# Side-chain replacements in a minibinder designed against cytochrome c

The starting design was a 71-residue helical minibinder, modelled in complex with a cytochrome c.

Target sequence: MIMRKVLLTATLAATCWAGVAQAAMKPDDAIVARKAVMRVIGLNFGPLGAMVKGKVPFNQEVFKANTQRLKLVSEMPVEKYFPKGSETGKGTTVTQDVWNEWDEFEEGLKKWRMELSKLADVAQSGDEAAMRKQFAATAKTCKGCHDDFREKK

Starting binder sequence: SEEEVEEQIEDFIEEFGITPSEFWDWFFDYLFLDEPPKDPGIDPEEVDELLDENAENPAFWLVIFDFFWFQ

Predicted complex (target, then binder):
Amino acid sequence: MIMRKVLLTATLAATCWAGVAQAAMKPDDAIVARKAVMRVIGLNFGPLGAMVKGKVPFNQEVFKANTQRLKLVSEMPVEKYFPKGSETGKGTTVTQDVWNEWDEFEEGLKKWRMELSKLADVAQSGDEAAMRKQFAATAKTCKGCHDDFREKK
Amino acid sequence: SEEEVEEQIEDFIEEFGITPSEFWDWFFDYLFLDEPPKDPGIDPEEVDELLDENAENPAFWLVIFDFFWFQ
Repeated sequence: MIMRKVLLTATLAATCWAGVAQAAMKPDDAIVARKAVMRVIGLNFGPLGAMVKGKVPFNQEVFKANTQRLKLVSEMPVEKYFPKGSETGKGTTVTQDVWNEWDEFEEGLKKWRMELSKLADVAQSGDEAAMRKQFAATAKTCKGCHDDFREKK
Repeated sequence: SEEEVEEQIEDFIEEFGITPSEFWDWFFDYLFLDEPPKDPGIDPEEVDELLDENAENPAFWLVIFDFFWFQ
């Protein structure tokens, strides 16, 4: 009786260890994850563009709240959503250049995070001219990465 | 709804005879960088109408970024 309980405990420990080793994100799950991140970014970033362009009234509280959310989203480990094997699959538009130029890709993410952090800081000030200028700087990092790494159709 | 917005954008793209990627590049430059691209010959007034109808609609931003953004 005691020996059987010990064997069951050891077997469960071994299977738990194997389960932890499989926690790495599968390519199809990575594609879903990065698409979800982009949807959240769009939901928060798009309305800011409309404010800056003058299509909706400029609202400092909304601008500040959205940039704080965008800053938090930018701190997600987005690099982990681009595992090798996820360059092909249903619903992805990335090119091989992400992996061929991985250091450039990571630097683009770093620059994007830096400009978003600056945007969130400026948004707290309520200085609309500074907010518009920093918004454009932040938007350029988005365009730069997409020009380099997104498939053109 | 997202479906209605998607159809609206697809009709817009077809009207100008451009690809989705060309529309996105123009739209991004126009809205976020305050610069229209040099081509295609999209009429900014038509884009302003699209924005006037949709800028406060969350579904619009979900569709725009889902179709045309980095995935």

The binder sat against the target mainly through its second and fourth helices and its C-terminal tail. Its hydrophobic side chains covered the target helices around G42, G46 and C142, while its acidic residues paired with surrounding lysines and arginines. All structures and binding effects described here came from computational prediction, not from experiment. Each round compared a variant with the parent sequence, the best design up to that point.

## Round 1: P20D + Y30D

In the binder's second helix, P20 grazed target K153, while Y30 lay against target K53 and hydrogen-bonded to it through the backbone. Replacing both with aspartate had a strongly negative predicted effect. No reliable binding mode emerged, so neither replacement could be blamed individually.

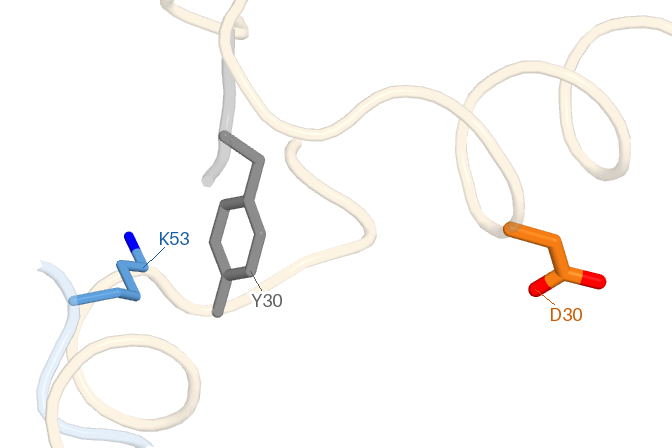
Y30D beside target K53, with the variant overlaid on the earlier pose, the old side chain in gray, the new in orange and target residues in blue. Throughout, dashed lines are the polar contacts of just the one model drawn; the text follows the consensus of the predictions, so the two can differ.

## Round 2: L62F + F65W

Two fourth-helix residues were enlarged: L62, which touched target R39 and L43, and F65, which covered target G42. The variant underperformed in silico. F62 kept the same partners and W65 additionally reached target I41 and F45, so the contacts did not explain the decline.

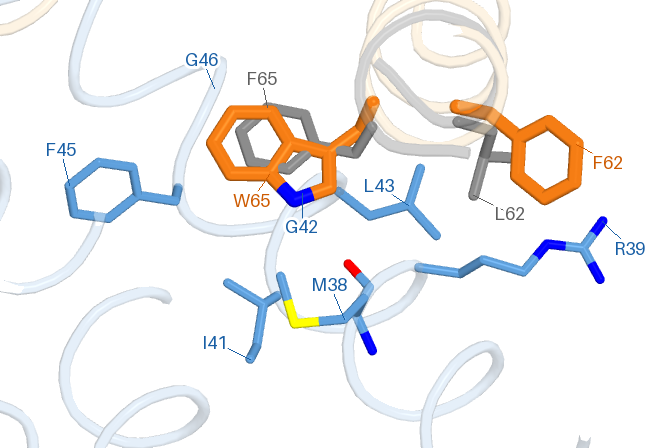
F65W and L62F facing target R39, I41, G42, L43 and F45.

## Round 3: W24Y + L51F + E56D

Binder W24 rested on target R150, third-helix L51 on target K55, and loop residue E56 on target V56. Although each replacement kept the general chemical character, the variant underperformed severely in silico. The model could not place it dependably, leaving the cause unresolved.

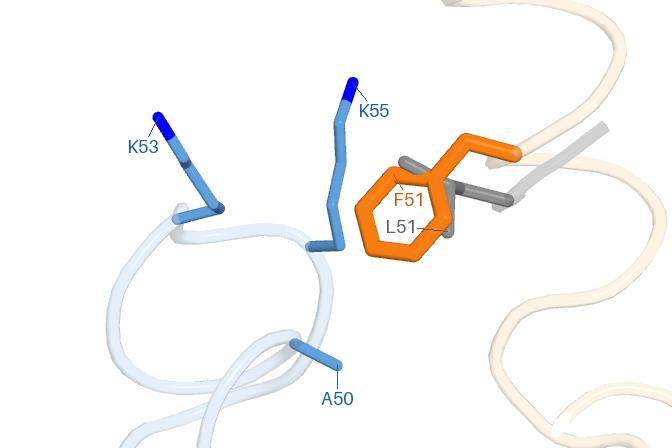
L51F near target A50, K53 and K55.

## Round 4: L33D + F70W

Binder L33 contacted target A139, K140 and K143, and the tail's F70 met target F82 and V94. The predicted effect was negative. D33 made no lasting contact, W70 exchanged target V94 for M38, and binder D34 lost its salt bridge to target K53. Aspartate may have been a poor cover for alanine and the hydrocarbon stems of the lysines.

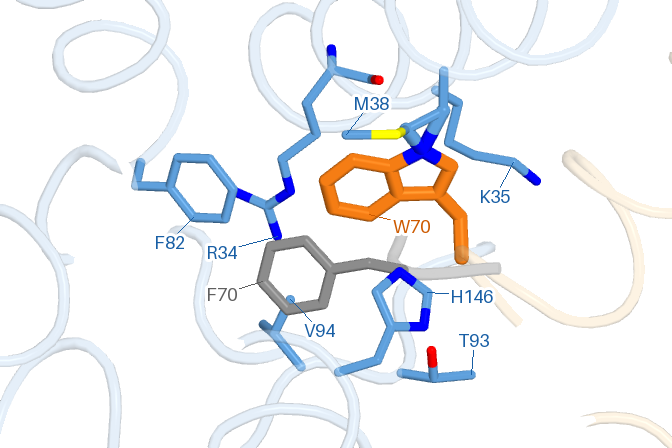
F70W among target M38, F82, T93 and V94.

## Round 5: D48Q + W69M

Binder D48 formed a salt bridge with target K55, while W69 touched target M38, C142 and H146 and hydrogen-bonded to the histidine. In silico, the pair underperformed by a wide margin and yielded no trustworthy pose. Giving up two polar interactions at once may have been too costly.

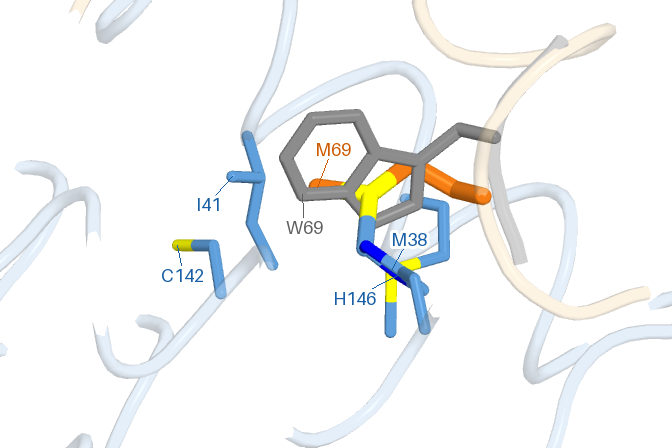
W69M near target M38, I41, C142 and H146.

## Round 6: D48S + L62V + F65M

These replacements altered the binder's salt bridge to target K55 (D48) and its cover over target R39 and L43 (L62) and G42 (F65). The variant underperformed its parent in silico. V62 and M65 retained their partners, whereas S48 offered the lysine only a hydrogen bond. The missing charge was one possible cause.

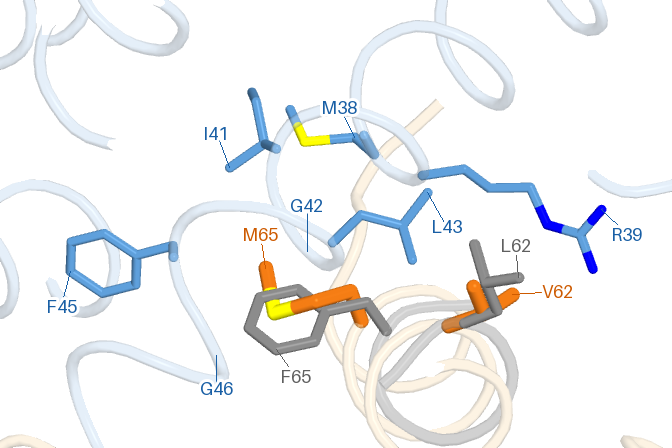
F65M and L62V opposite target R39, G42 and L43.

## Round 7: F28L + L62F

Binder F28 spanned target A139, C142 and K143 from the second helix, and L62 lay against target R39 and L43. The predicted effect was sharply negative, and the pose became uncertain. Leucine perhaps covered less of the surface than the ring had, although F62 had also appeared in an earlier unfavorable variant.

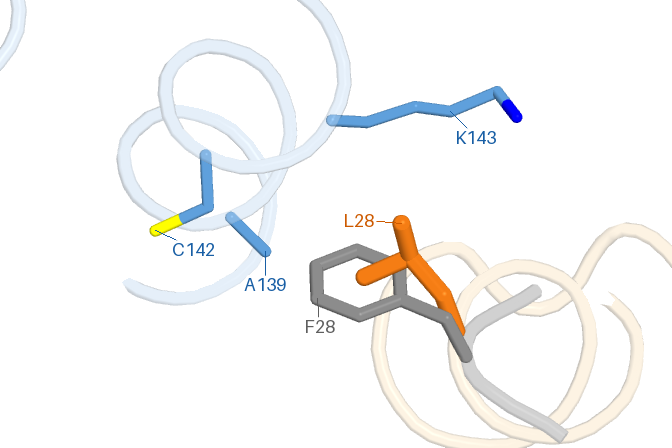
F28L against target A139, C142 and K143.

## Round 8: F67L + Q71N

Binder F67 had no persistent target contact, and the terminal Q71 made a backbone hydrogen bond to target T93. This variant outperformed in silico and became the parent sequence. The L67 backbone bonded to target R150, while N71 touched target R34 and K35 and bonded through its backbone to R34, T92 and T93. Binder W24 now engaged target H146. The smaller side chains probably let the tail settle more closely.

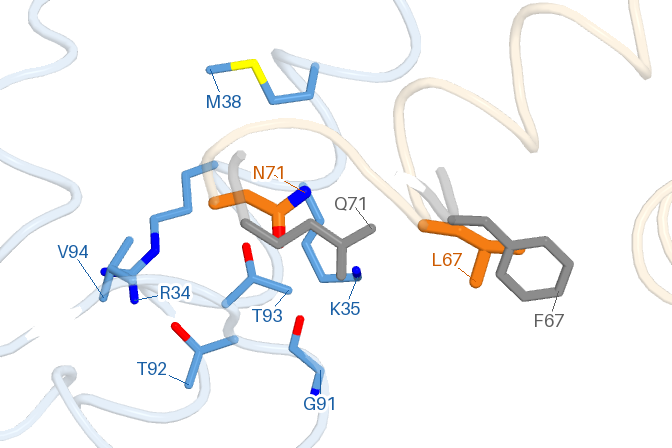
Q71N and F67L, with target R34, K35, T92 and T93.

## Round 9: E2A + F32L

In the binder's first helix, E2 paired with target R39, and in its second, F32 covered target F45, G46, G49 and F135. The predicted effect was large and negative. A2 lost contact, and L32 kept only the two phenylalanines. Glycines leave a helix backbone exposed, which a flat ring plausibly covered better, though the lost salt bridge may also have mattered.

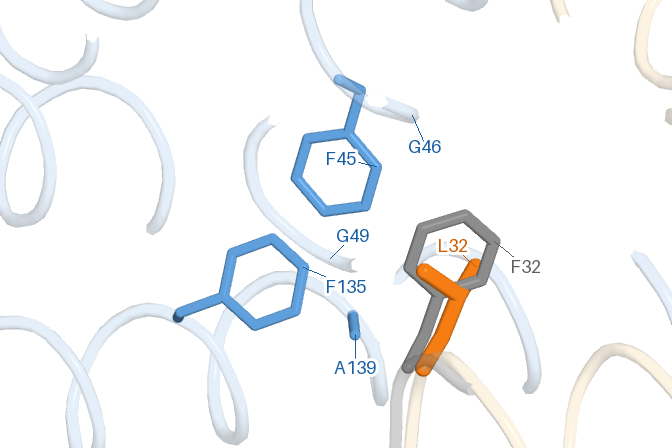
F32L among target F45, G46, G49 and F135.

## Round 10: L62I + W69M

Binder L62 still contacted target R39 and L43. W69 now touched target M38 and C142 and bonded through its backbone to target T93, without its original hydrogen bond to H146. The predicted effect was positive, and both replacements were carried forward. I62 kept its partners, M69 retained target M38 and T93, and binder F65 extended to target M38 and F45. The contrast with round 5 suggested that the value of methionine depended on the tail's arrangement or the accompanying replacement.

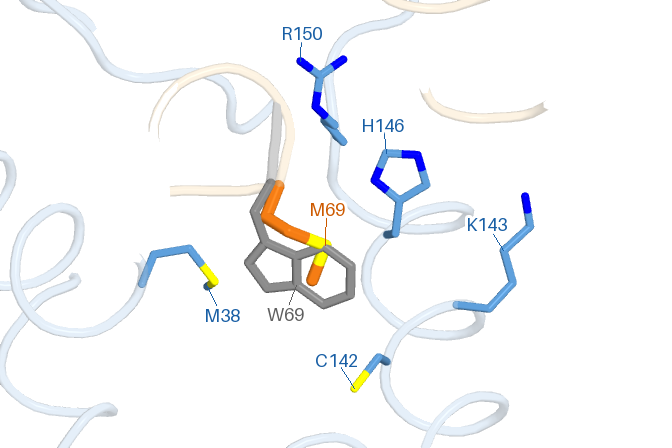
W69M with target M38, C142, H146 and R150.

## Round 11: D29N + D66F

Both binder aspartates formed salt bridges, D29 with target K143 and D66 with target K35 and R39. Removing their charges made the design underperform heavily in silico. N29 kept a hydrogen bond and F66 leaned on both basic side chains, but such contacts apparently could not replace the ion pairs.

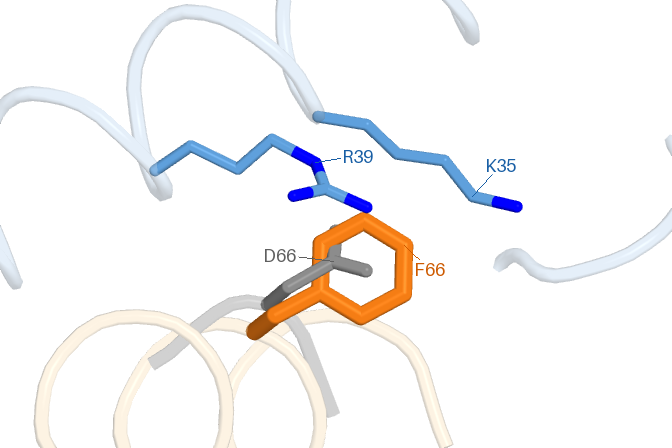
D66F beside target K35 and R39.

## Round 12: P20A + D34E

Binder P20 only brushed target K153, whereas D34, in the loop after the second helix, paired with target K53. The predicted effect was negative. A20 remained marginal and E34 lost the salt bridge, suggesting that side-chain length mattered here as well as charge.

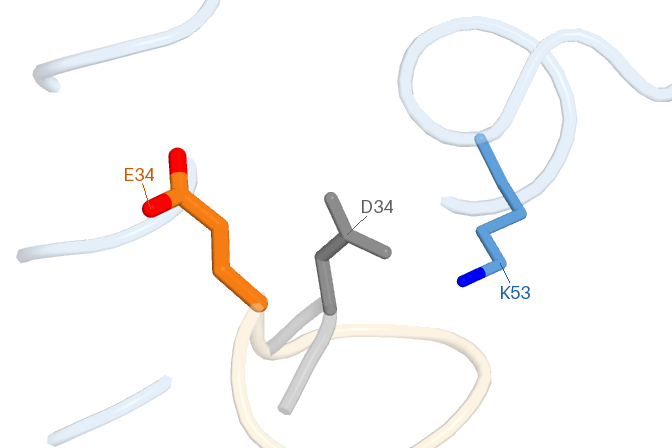
D34E near target K53.

## Round 13: S21D + W24V

Binder S21 lay along target K152 and K153, with a main-chain hydrogen bond to the latter, and W24 rested on target H146. The variant underperformed markedly in silico. D21 gained a salt bridge to target R150, but V24 left the histidine and only skimmed that arginine. Valine was probably too short to stand in for the indole ring.

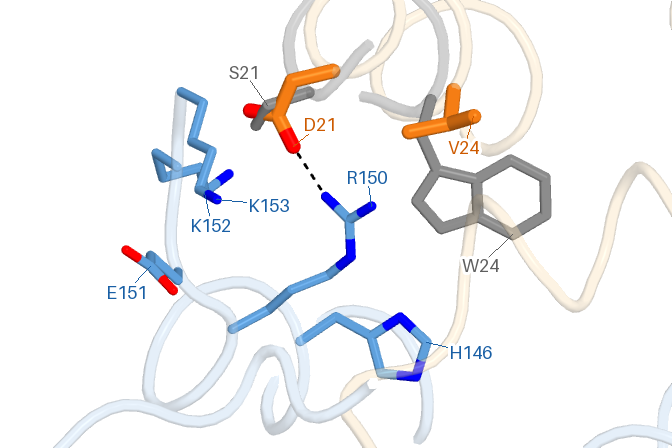
S21D and W24V near target H146, R150, K152 and K153.

## Round 14: I62T + F65G

Binder I62 touched target R39 and L43, and F65 spanned target M38, I41, G42 and F45. Predicted binding was essentially unchanged, and the parent sequence was retained. T62 kept only the arginine, and G65 made little contact. Binder M69 and F70 newly reached target G42 and M38, respectively, perhaps compensating for the missing ring.

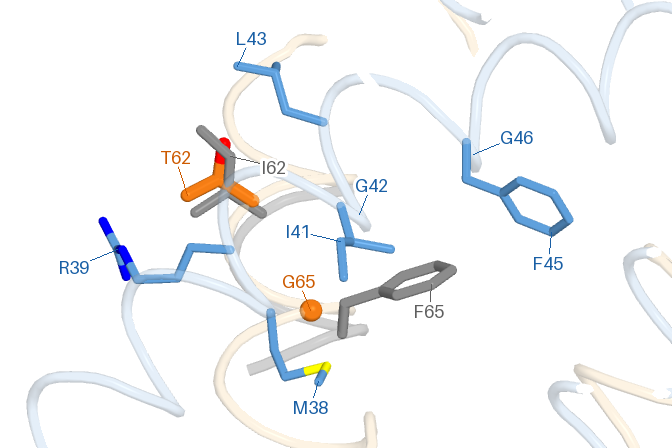
F65G and I62T across from target M38, R39, G42 and L43.

## Round 15: S21D + W24V + Y30F

The replacements at binder S21 (by target K152 and K153) and W24 (on target H146) were repeated, with the hydroxyl also removed from Y30, beside target K53. Again the predicted effect was strongly negative. F30 preserved the tyrosine's contacts and D21 paired with target R150, but V24 once more missed the histidine, the likelier source of the loss.

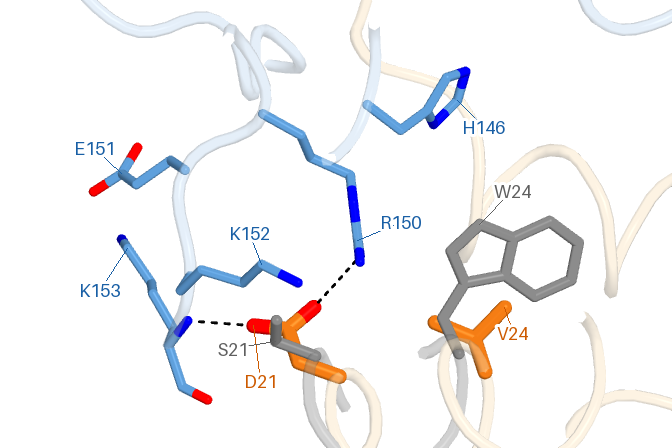
S21D and W24V alongside target H146 and R150 through K153.

## Round 16: S21D + L31V + D66E

Binder S21 bordered target K152 and K153, L31 contacted target G49 and K53, and D66 paired with target K35 and R39. The combination outperformed in silico and became the new parent sequence. D21 hydrogen-bonded to the backbone of target K153, V31 largely withdrew, and E66 kept both salt bridges. The binder's F68 and F70 gained contacts with target H146. No single replacement could be credited, but the acceptance of D21 pointed to W24V as the liability in rounds 13 and 15.

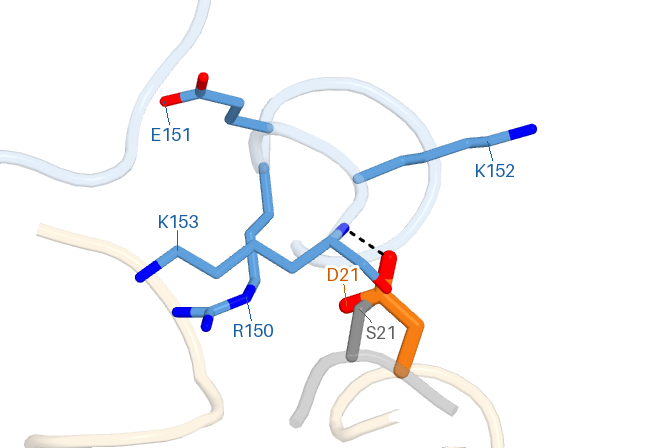
S21D next to target R150, E151, K152 and K153.

## Round 17: W24L + N71H

Binder W24 lay on target H146, while N71 touched target R34 and K35 and bonded to T92 and T93. The result underperformed in silico. H71 kept those contacts and added a bond to the backbone of target G91, whereas L24, like valine, lost the histidine. This again suggested a preference for tryptophan.

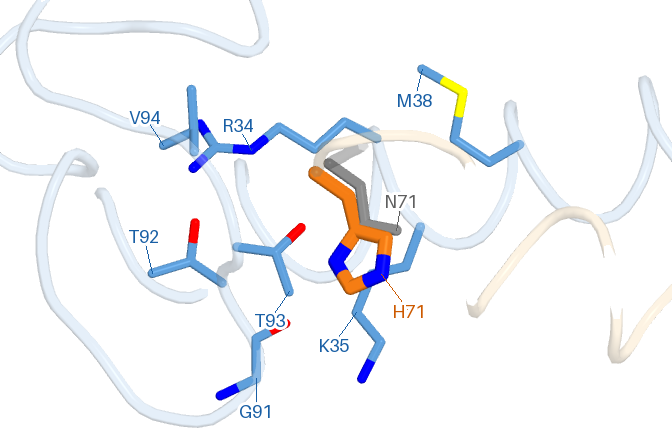
N71H among target R34, K35, G91, T92 and T93.

## Round 18: I62V + F65S

Both binder residues were shortened: I62, against target R39 and L43, and F65, over target M38, I41, G42 and F45. A large negative effect was predicted. V62 kept only target L43, S65 made glancing contacts, and binder W24 left target H146. Since glycine at position 65 had been tolerated, ring loss alone was an insufficient explanation, and a poorly accommodated serine hydroxyl may have contributed.

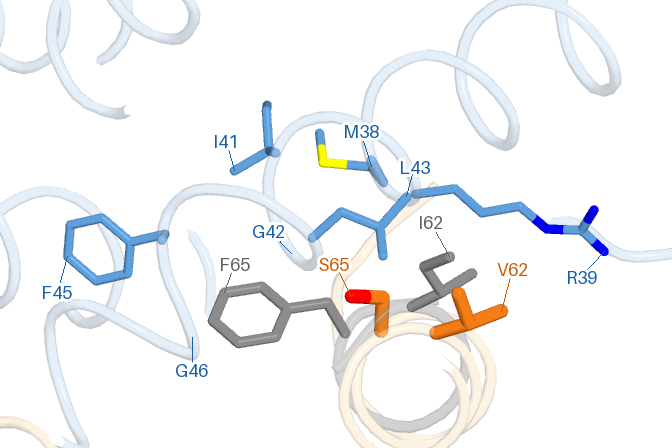
F65S and I62V facing target M38, R39, G42 and L43.

## Round 19: L67Y + N71S

Binder L67 bonded through its backbone to target R150, and N71 sat between target R34 and K35 and the T92–T93 loop. The predicted effect was negative. Y67 kept its bond, and S71 kept the same partners while adding a hydrogen bond to target K35, so the contacts offered no clear explanation.

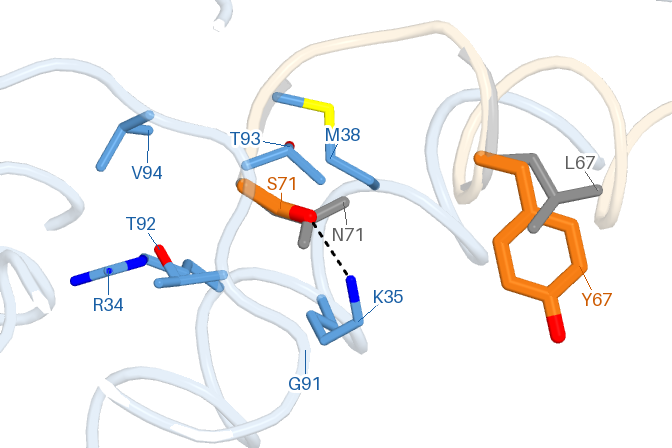
N71S and L67Y, with target R34, K35, T92 and T93.

## The final design and the target's preferences

The best design was that of round 16, carrying S21D + L31V + L62I + D66E + F67L + W69M + Q71N. It far outperformed the starting design in silico, and its interface was predicted with confidence.

Final binder sequence: SEEEVEEQIEDFIEEFGITPDEFWDWFFDYVFLDEPPKDPGIDPEEVDELLDENAENPAFWIVIFELFMFN

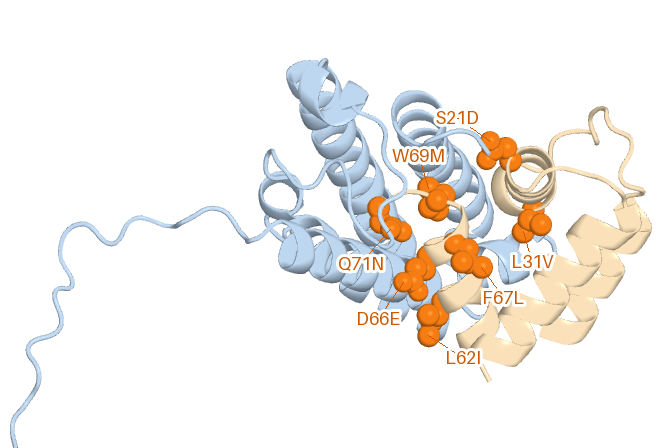
The final complex, with the target in pale blue, the binder in pale orange and the side chains that differ from the start as orange spheres.

Because replacements were always combined, preferences at individual positions remained inferences. In the binder's second helix, the predictions favored W24 against target H146, F28 over target A139 and C142, F32 over target G46 and G49, and a nonpolar L33 beside target A139. In the fourth helix they favored isoleucine at 62, against target R39 and L43. Binder F65 was never bettered, although it proved dispensable in one combination.

Around this hydrophobic center, the predictions favored binder acids facing target bases: D29 with K143, D34 with K53, D48 with K55, and E2 and E66 with R39, the latter also reaching K35. At the binder's C-terminal end they favored L67, M69 and N71, smaller than the original residues and hydrogen-bonded through their backbones to target R150, T92 and T93.

The changes to avoid, by these predictions, were aliphatic replacements at binder positions 24, 28 and 32, aspartate at 30 or 33, neutralizing the paired acids, and lengthening D34.